The target was the phosphate ABC transporter substrate-binding protein of Glaciecola sp., possibly a single domain of it.

Target sequence: MPLVLAVHQDNEISSLDKKDVIDIYMGRYSTFPNGQIAKPVDFPTNSIERTTFYQALVGKTERKINAYWSRLLFSGRATPPLEASSKQAVIDLLGESTLIYIHKGDITKEMKIVYQL

Starting nanobody, numbered sequentially along the chain: QVQLVESGGGLVQAGGSLRLSCAASGITFRNNLLAWYRQDPGKQRALVARIYNTYIIDYDDSVKGRFTISRDNAKNTVHLQMNSLKPEDTAVYYCNARLLREGVNYWGQGTQVTVSS

Structure prediction before any mutation:
């Protein structure tokens, strides 16, 4: 089942390209392309969704992503995505500024797909 | 009101073990950087260990292999298992929570660890 990137239906962003998603999730930008605050959300550590996401997005294992964040976080250069405690928590964290990834089959009415992996 | 409360300090002979615990109220530890610091008289607090998640952990070189930091987000606690204690580990130990997205730090009141030879 494919993963998609989604925002809240009320978000002005209607689409992102792959570079936009990478820039937001890897802490290179804190905003969507329109300048609005972007708050990326991660699935729990070691979840299938999280492992699949980073492999598809940047070709990296979760271990390599953790090493990346260990360097940036401890230097104070960037903040990792907000880790949700469960799939339901990912859904519940959906707000006007959030960016999530989720399986296409789990998309709700409140979500708008902005990129397909 | 945010409060961090340390426990588990005390007097122990060299070679012994202690387990420090810190419980938080008024904030959630999940998604935040947690740490143990130590302070010697007349000196600034020094990092002992810090943890973001099970894969993003940092130790001062002097404690590697002897101390283990861990966290329990469901109980809102962080712990420091201190093994093979030495007299030079004698200090006041402080729990710290850095709320990454708010940019603020909270500190406990400290717990005394005394290691006798």
């Amino acid at each position: 089942m494919p993963l998609v990137l989604a925002v809240h239906q009320d978000n002005e962003i209607s689409s992102l390209d792959k570079k936009d998603v990478i820039d937001i999730y890897m802490g290179r930008y804190s905003t969507f392309p329109n300048g609005q605050i972007a708050k990326p959300v991660d699935f729990p550590t070691n979840s299938i969704e999280r492992t699949t996401f980073y492999q598809a997005l940047v070709g990296k294992t979760e271990r390599k992503i953790n090493a990346y964040w260990s360097r940036l976080l401890f230097s104070g250069r960037a903040t990792p995505p907000l880790e949700a405690s469960s799939k339901q928590a990912v859904i519940d964290l959906l707000g006007e500024s959030t960016l999530i990834y989720i399986h296409k089959g789990d998309i709700t009415k409140e979500m708008k797909i902005v990129y397909q992996l | 009101q945010v409060q961090l409360v340390e426990s588990g300090g005390g007097l122990v002979q060299a070679g012994g073990s202690l387990r420090l615990s810190c419980a938080a109220s008024g904030i959630t530890f999940r998604n935040n950087l947690l740490a143990w610091y130590r302070q010697d008289p007349g000196k600034q607090r020094a990092l002992v260990a810090r943890i973001y998640n099970t894969y993003i952990i940092d130790y001062d070189d002097s404690v590697k292999g002897r101390f283990t930091i861990s966290r329990d987000n469901a109980k809102n606690t962080v712990h420091l298992q201190m093994n093979s204690l030495k007299p030079e580990d004698t200090a006041v130990y402080y729990c710290n929570a850095r709320l990454l997205r708010e940019g603020v730090n909270y500190w406990g009141q400290g717990t005394q660890v005394t290691v006798s030879s």

Every structure here was modeled and every binding outcome predicted from those models, with nothing measured.

The first step, R30Q/N53T, left predicted affinity about the same. In CDR1, R30 had grazed the target's E83 and S85, whereas Q30 hydrogen-bonded to the E83 backbone. In CDR2, T53 gave up the faint contacts of N53 with the target's T45 and E83. The new hydrogen bond brought no net gain, and the starting design remained the incumbent.

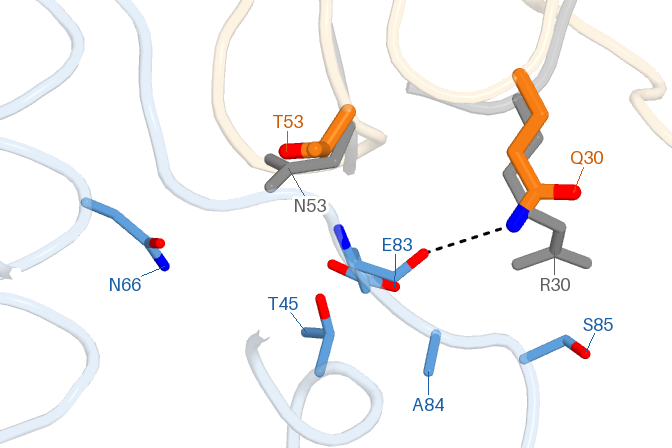
R30Q/N53T near target T45, E83 and S85, with old side chains gray, new ones orange and target residues blue. Each close-up shows one of several predicted models, with close polar atoms joined by dashes; the text goes by what most predictions agree on, which may be fewer bonds.

R50A/I56L, both in CDR2, ranked higher and became the incumbent. The binder's A50 still touched the target's F74, as the long, charged arginine had. I56 had rested against W69, S70 and F74 on a target helix, and L56 added N66 and L73. Leucine branches farther from the backbone than isoleucine and may have fitted this largely nonpolar surface better, although removing the arginine could also have helped.

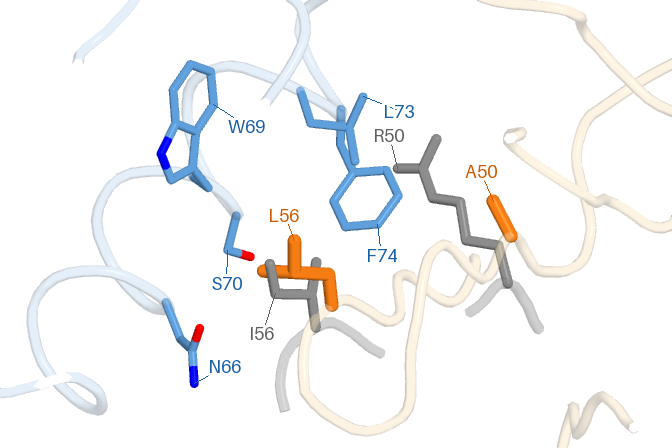
R50A/I56L with target N66, W69, S70, L73 and F74.

With R30G/Y52F, predicted affinity fell, and neither swap was kept. G30 lost a light touch on the target's S85. In CDR2, F52 lay against the target's L73 and P80 just as the tyrosine had, while the binder's L33 gained contact with L73. These changes did not explain the decline, though glycine might have loosened CDR1.

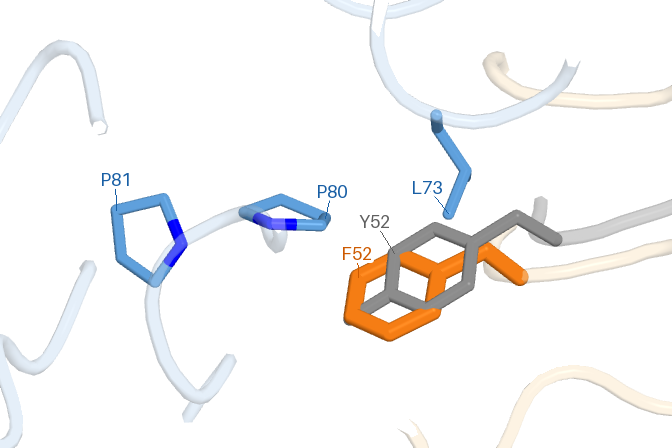
Y52F beside target L73, P80 and P81.

D58Y/N105H was expected to be a weaker binder than the incumbent and was dropped. At CDR2 position 58, tyrosine met the target's F74, as aspartate had, while CDR3 position 105 stayed clear of the target. Placing one aromatic ring beside another gave no evident benefit, and the contacts left the loss unexplained.

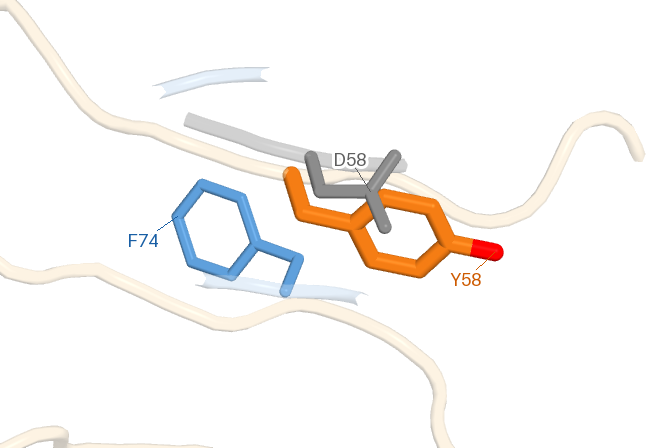
D58Y beside target F74.

The next step, L56H/I57W, ranked lower and was set aside. H56 kept the leucine's partners and added hydrogen bonds to the target's S70 and N66 backbone. W57, like I57, only brushed F74. Elsewhere, the binder's Y55 lost its hydrogen bond to target N46, and its L100 lost contact with target L73. The new bonds perhaps failed to repay those losses and the cost of stripping water from a polar ring.

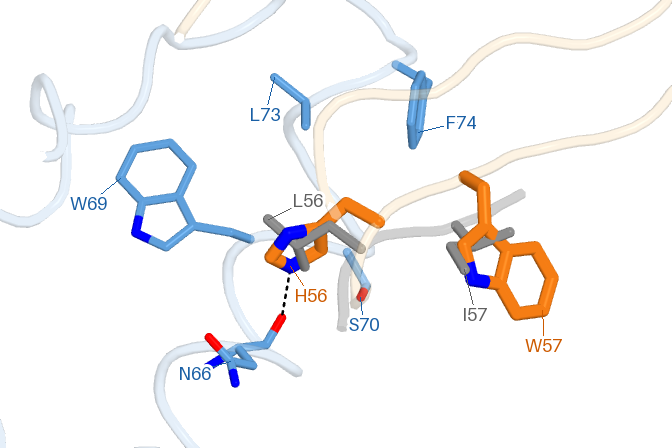
L56H/I57W against target N66, W69, S70, L73 and F74.

Y55T/R101S was predicted to destabilize the complex, so the incumbent stood. Y55 in CDR2 had leaned on the target's T45 and N66 and hydrogen-bonded to N46, whereas T55 offered only a bond to N66. R101 in CDR3 had lain along the target's T79 and L82 and bonded to the P80 backbone, all of which serine gave up. The binder's Y52 gained a bond to the target's P81 backbone, but the shorter side chains probably left too much surface uncovered.

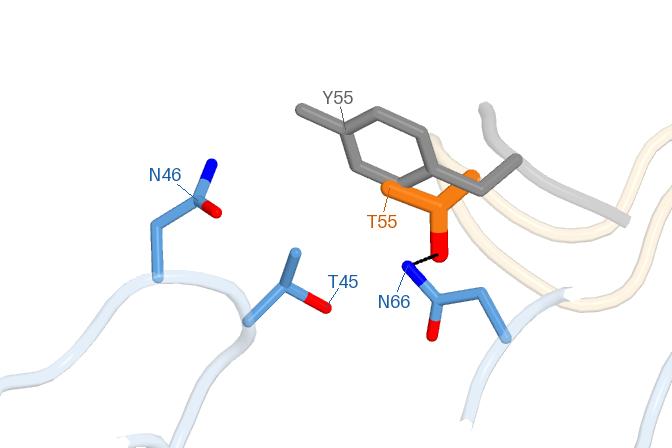
Y55T with target T45, N46 and N66.

Predicted affinity fell with R30V/Y55P, which was discarded. V30 made no lasting contact, and P55 retained only the target's N66 from the tyrosine's partners. The binder's T54 gained a backbone hydrogen bond to target T45, but L56 came away from W69 and S70. Proline restricts the backbone and may have reshaped CDR2 at its neighbor's expense.

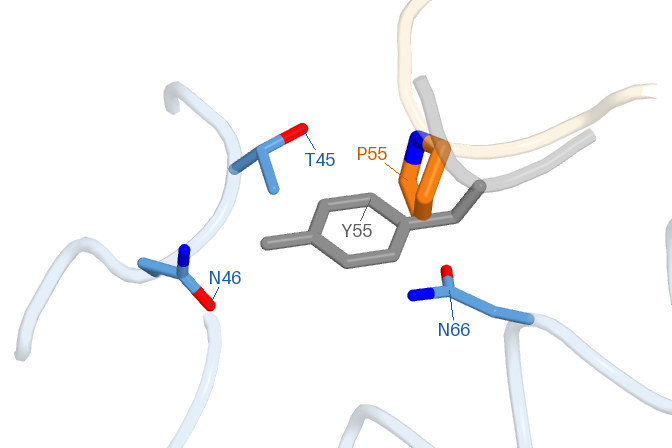
Y55P near target T45, N46 and N66.

N53R/L56Y ranked far lower and was not kept. R53 bonded to the target's P81 backbone but sat near the target's own R50, a like charge. Y56 held only L73 and F74 of the leucine's patch. The whole nanobody shifted: its Y55 left target T45 and N46 for W69 and S70, its D58 left F74, and its R30 formed a salt bridge with E83. Repulsion, extra bulk or both could have displaced it.

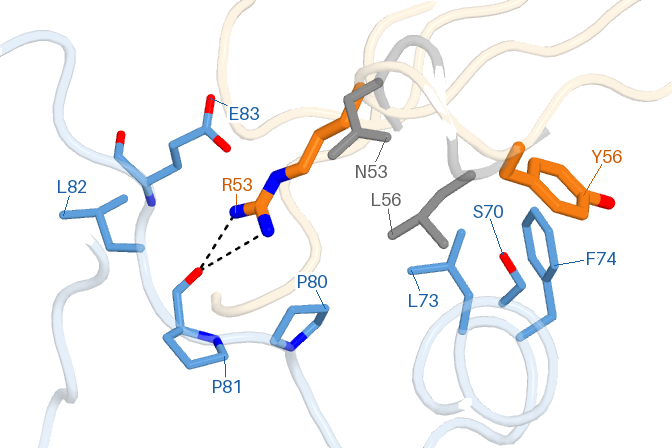
N53R/L56Y with target S70, L73, F74, P81 and E83.

After L33R/L100T, predicted affinity fell sharply, and the incumbent stayed. L33 in CDR1 had touched the target's F74, and L100 in CDR3 its L73 and T79. The variant could not be placed reliably, so its contacts were unknown. Bringing a charge and a small polar group to this greasy patch was a plausible cause.

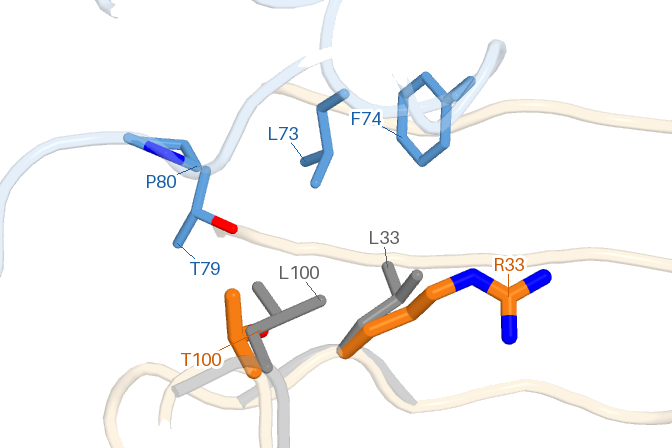
L33R/L100T laid onto the earlier design's pose, with target L73, F74, T79 and P80.

Y52F/T54E was predicted to stabilize the complex and became the incumbent. F52 kept the target's L73 and P80 and also reached E83. In CDR2, E54 lightly touched the target's T45 and N46, where threonine had made no lasting contact. Y52F had ranked lower when paired with R30G, so the partner swap evidently mattered, but neither step revealed what phenylalanine did alone.

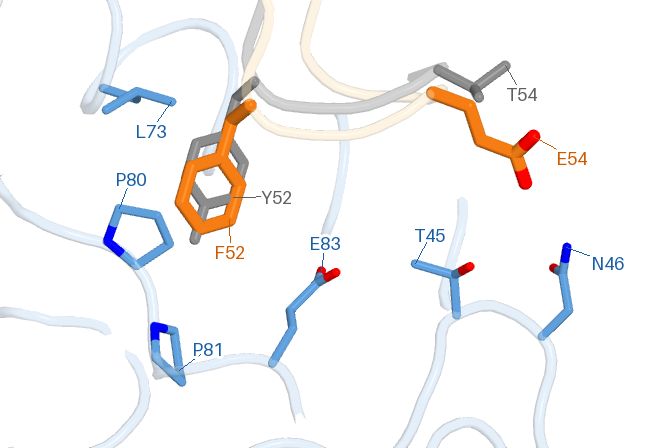
Y52F/T54E with target T45, N46, L73, P80 and E83.

E54T/L56I was expected to be a much weaker binder and was dropped. T54 lost the light contacts with the target's T45 and N46, and I56 held N66 and F74 but let go of W69, S70 and L73. Isoleucine again covered less of the helix than leucine, suggesting that shape mattered as well as hydrophobicity, though the loss of E54 may have contributed.

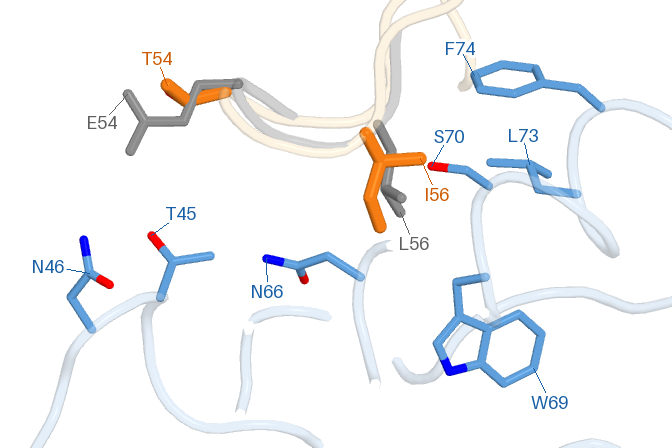
E54T/L56I with target T45, N46, N66, W69, S70, L73 and F74.

Y55L/L100W ranked far below the incumbent and went no further. No dependable binding arrangement emerged. Leucine could not have reproduced Y55's hydrogen bond to the target's N46, and tryptophan may have been too large for the place L100 occupied against L73 and T79.

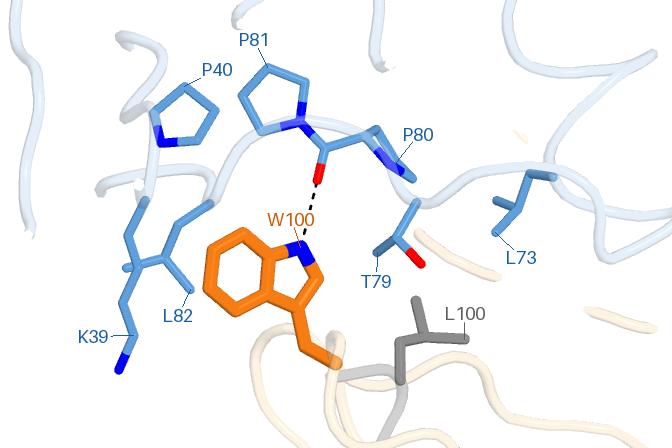
L100W among target L73, T79, P80 and L82.

R30I/L100E lowered predicted affinity steeply and was rejected. I30 skimmed the target's E83, much as arginine had. E100 kept the target's T79 but lost L73, and the binder's R101 also lost T79. A carboxylate is costly to bury beside a leucine, which may have disturbed this stretch of CDR3.

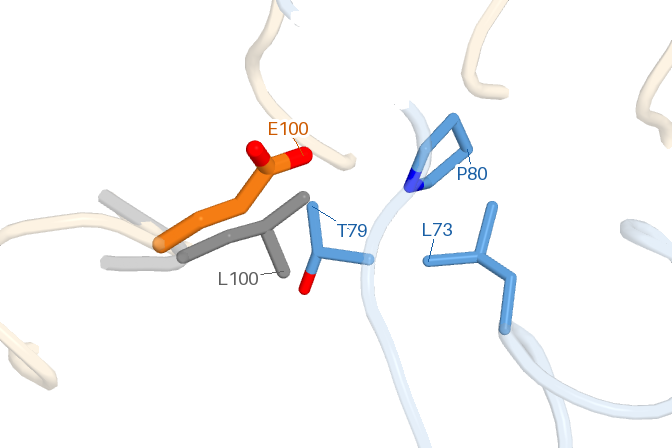
L100E near target L73, T79 and P80.

L56F/D58W was predicted to destabilize the complex greatly, leaving the incumbent in place. The model gave no trustworthy placement. L56 and D58 had both adjoined the target's F74, so larger rings at both positions might have crowded the helix.

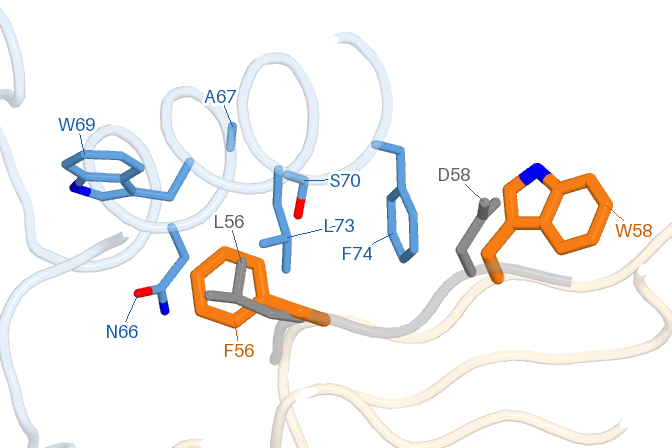
L56F/D58W beside target N66, W69, S70, L73 and F74.

Predicted affinity fell steeply with L33Q/L100M, and both swaps were discarded. In the incumbent, both leucines touched the target's L73, while the variant's position on the target was uncertain. Glutamine added polarity, and methionine, though nonpolar, was more flexible and differently shaped. Either could have spoiled the fit.

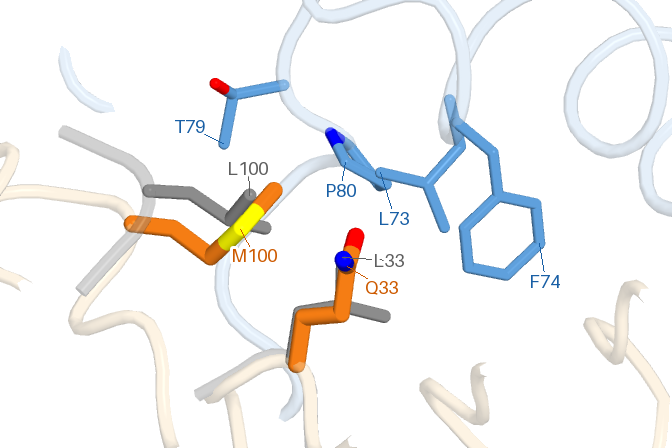
L33Q/L100M with target L73, F74, T79 and P80.

R30G/I57R ranked much lower and was not carried forward. G30 lost faint contacts with the target's E83 and S85, and R57 grazed F74 as isoleucine had. Such small differences did not account for so large a drop. R30G had now appeared in two lower-ranking variants, hinting at a cost in loop flexibility without proving one.

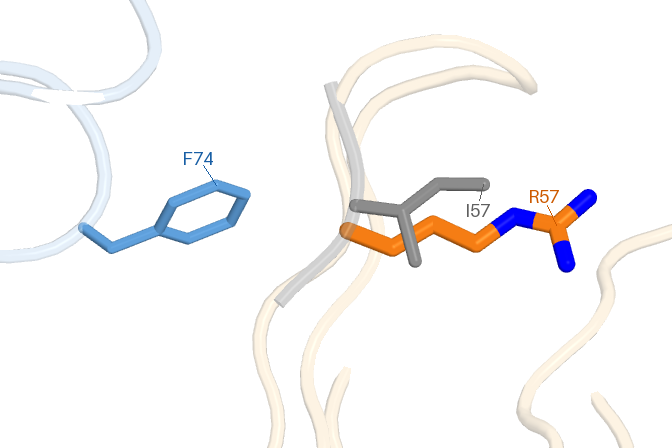
I57R near target F74.

F52Y/R101Y was expected to bind far more weakly, so the incumbent held. Y52 traded contact with the target's E83 for a hydrogen bond to the P81 backbone. Y101 preserved the arginine's interactions and added target K39. The binder's L100 gained target P80, while its N53 lost a hydrogen bond to E83. The losses at E83 may have mattered, but the contacts poorly explained the size of the fall.

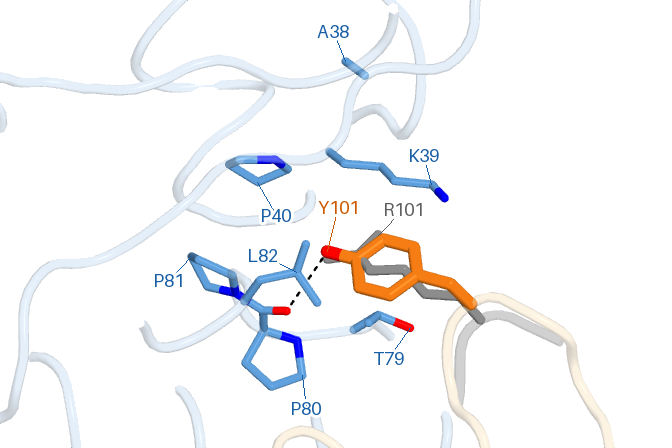
F52Y/R101Y, showing position 101 with target K39, T79, P80 and L82.

With N32K/R98L, predicted affinity rose, and the variant became the incumbent. Neither position 32 in CDR1 nor position 98 in CDR3 made lasting contact with the target, before or after. Any benefit was presumably indirect, perhaps through the way the loops were supported.

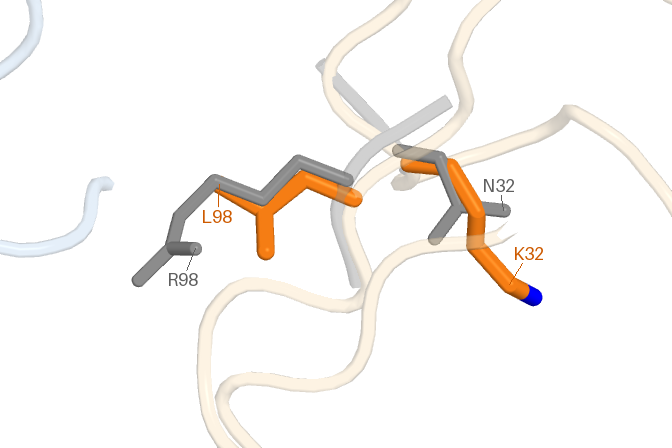
N32K/R98L, with no target residue close enough to be drawn.

That design was the best overall. It carried N32K, R50A, Y52F, T54E, I56L and R98L, ranked far above the start, and had a confidently modeled interface.

Final nanobody: QVQLVESGGGLVQAGGSLRLSCAASGITFRNKLLAWYRQDPGKQRALVAAIFNEYLIDYDDSVKGRFTISRDNAKNTVHLQMNSLKPEDTAVYYCNALLLREGVNYWGQGTQVTVSS

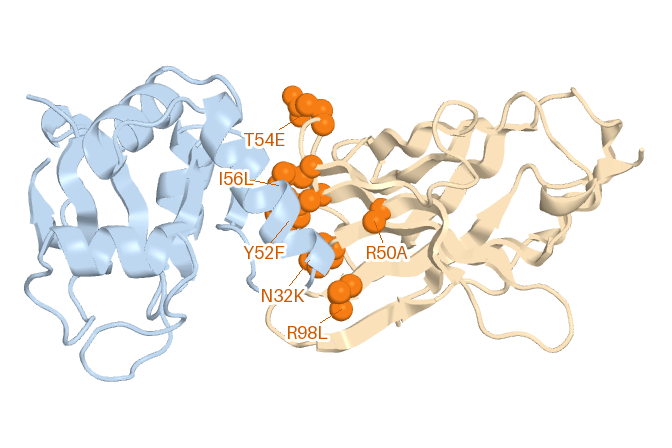
The whole final complex, with the target pale blue, the binder pale orange and side chains that differ from the start as orange spheres.

Because the swaps came in pairs, preferences at single positions remained inferences. The predictions favored moderately sized nonpolar side chains around the target's L73 and F74: binder L56 spanning the helix from N66 to F74, L33 and L100 against L73, a small A50 beside F74, and an aromatic ring at 52 across L73 and P80, with phenylalanine in the best design.

Around that center, they favored side chains combining reach with hydrogen bonding. Binder Y55 covered target T45 and N66 and bonded to N46, while R101 lay along K39, T79 and L82 and bonded to the P80 backbone. N31, never varied, touched L82 and bonded to the E83 backbone. The best design also kept R30 and D58, and gained E54 at the rim and K32 and L98 away from the target.

The predictions disfavored variants with rings at 56 or 58, polar or charged residues at 33, any tested replacement for Y55, L100 or R101, glycine at 30, or arginine at 53 near the target's R50. Added hydrogen bonds were not enough by themselves, and the favored designs preserved the close fit around the target's L73 and F74.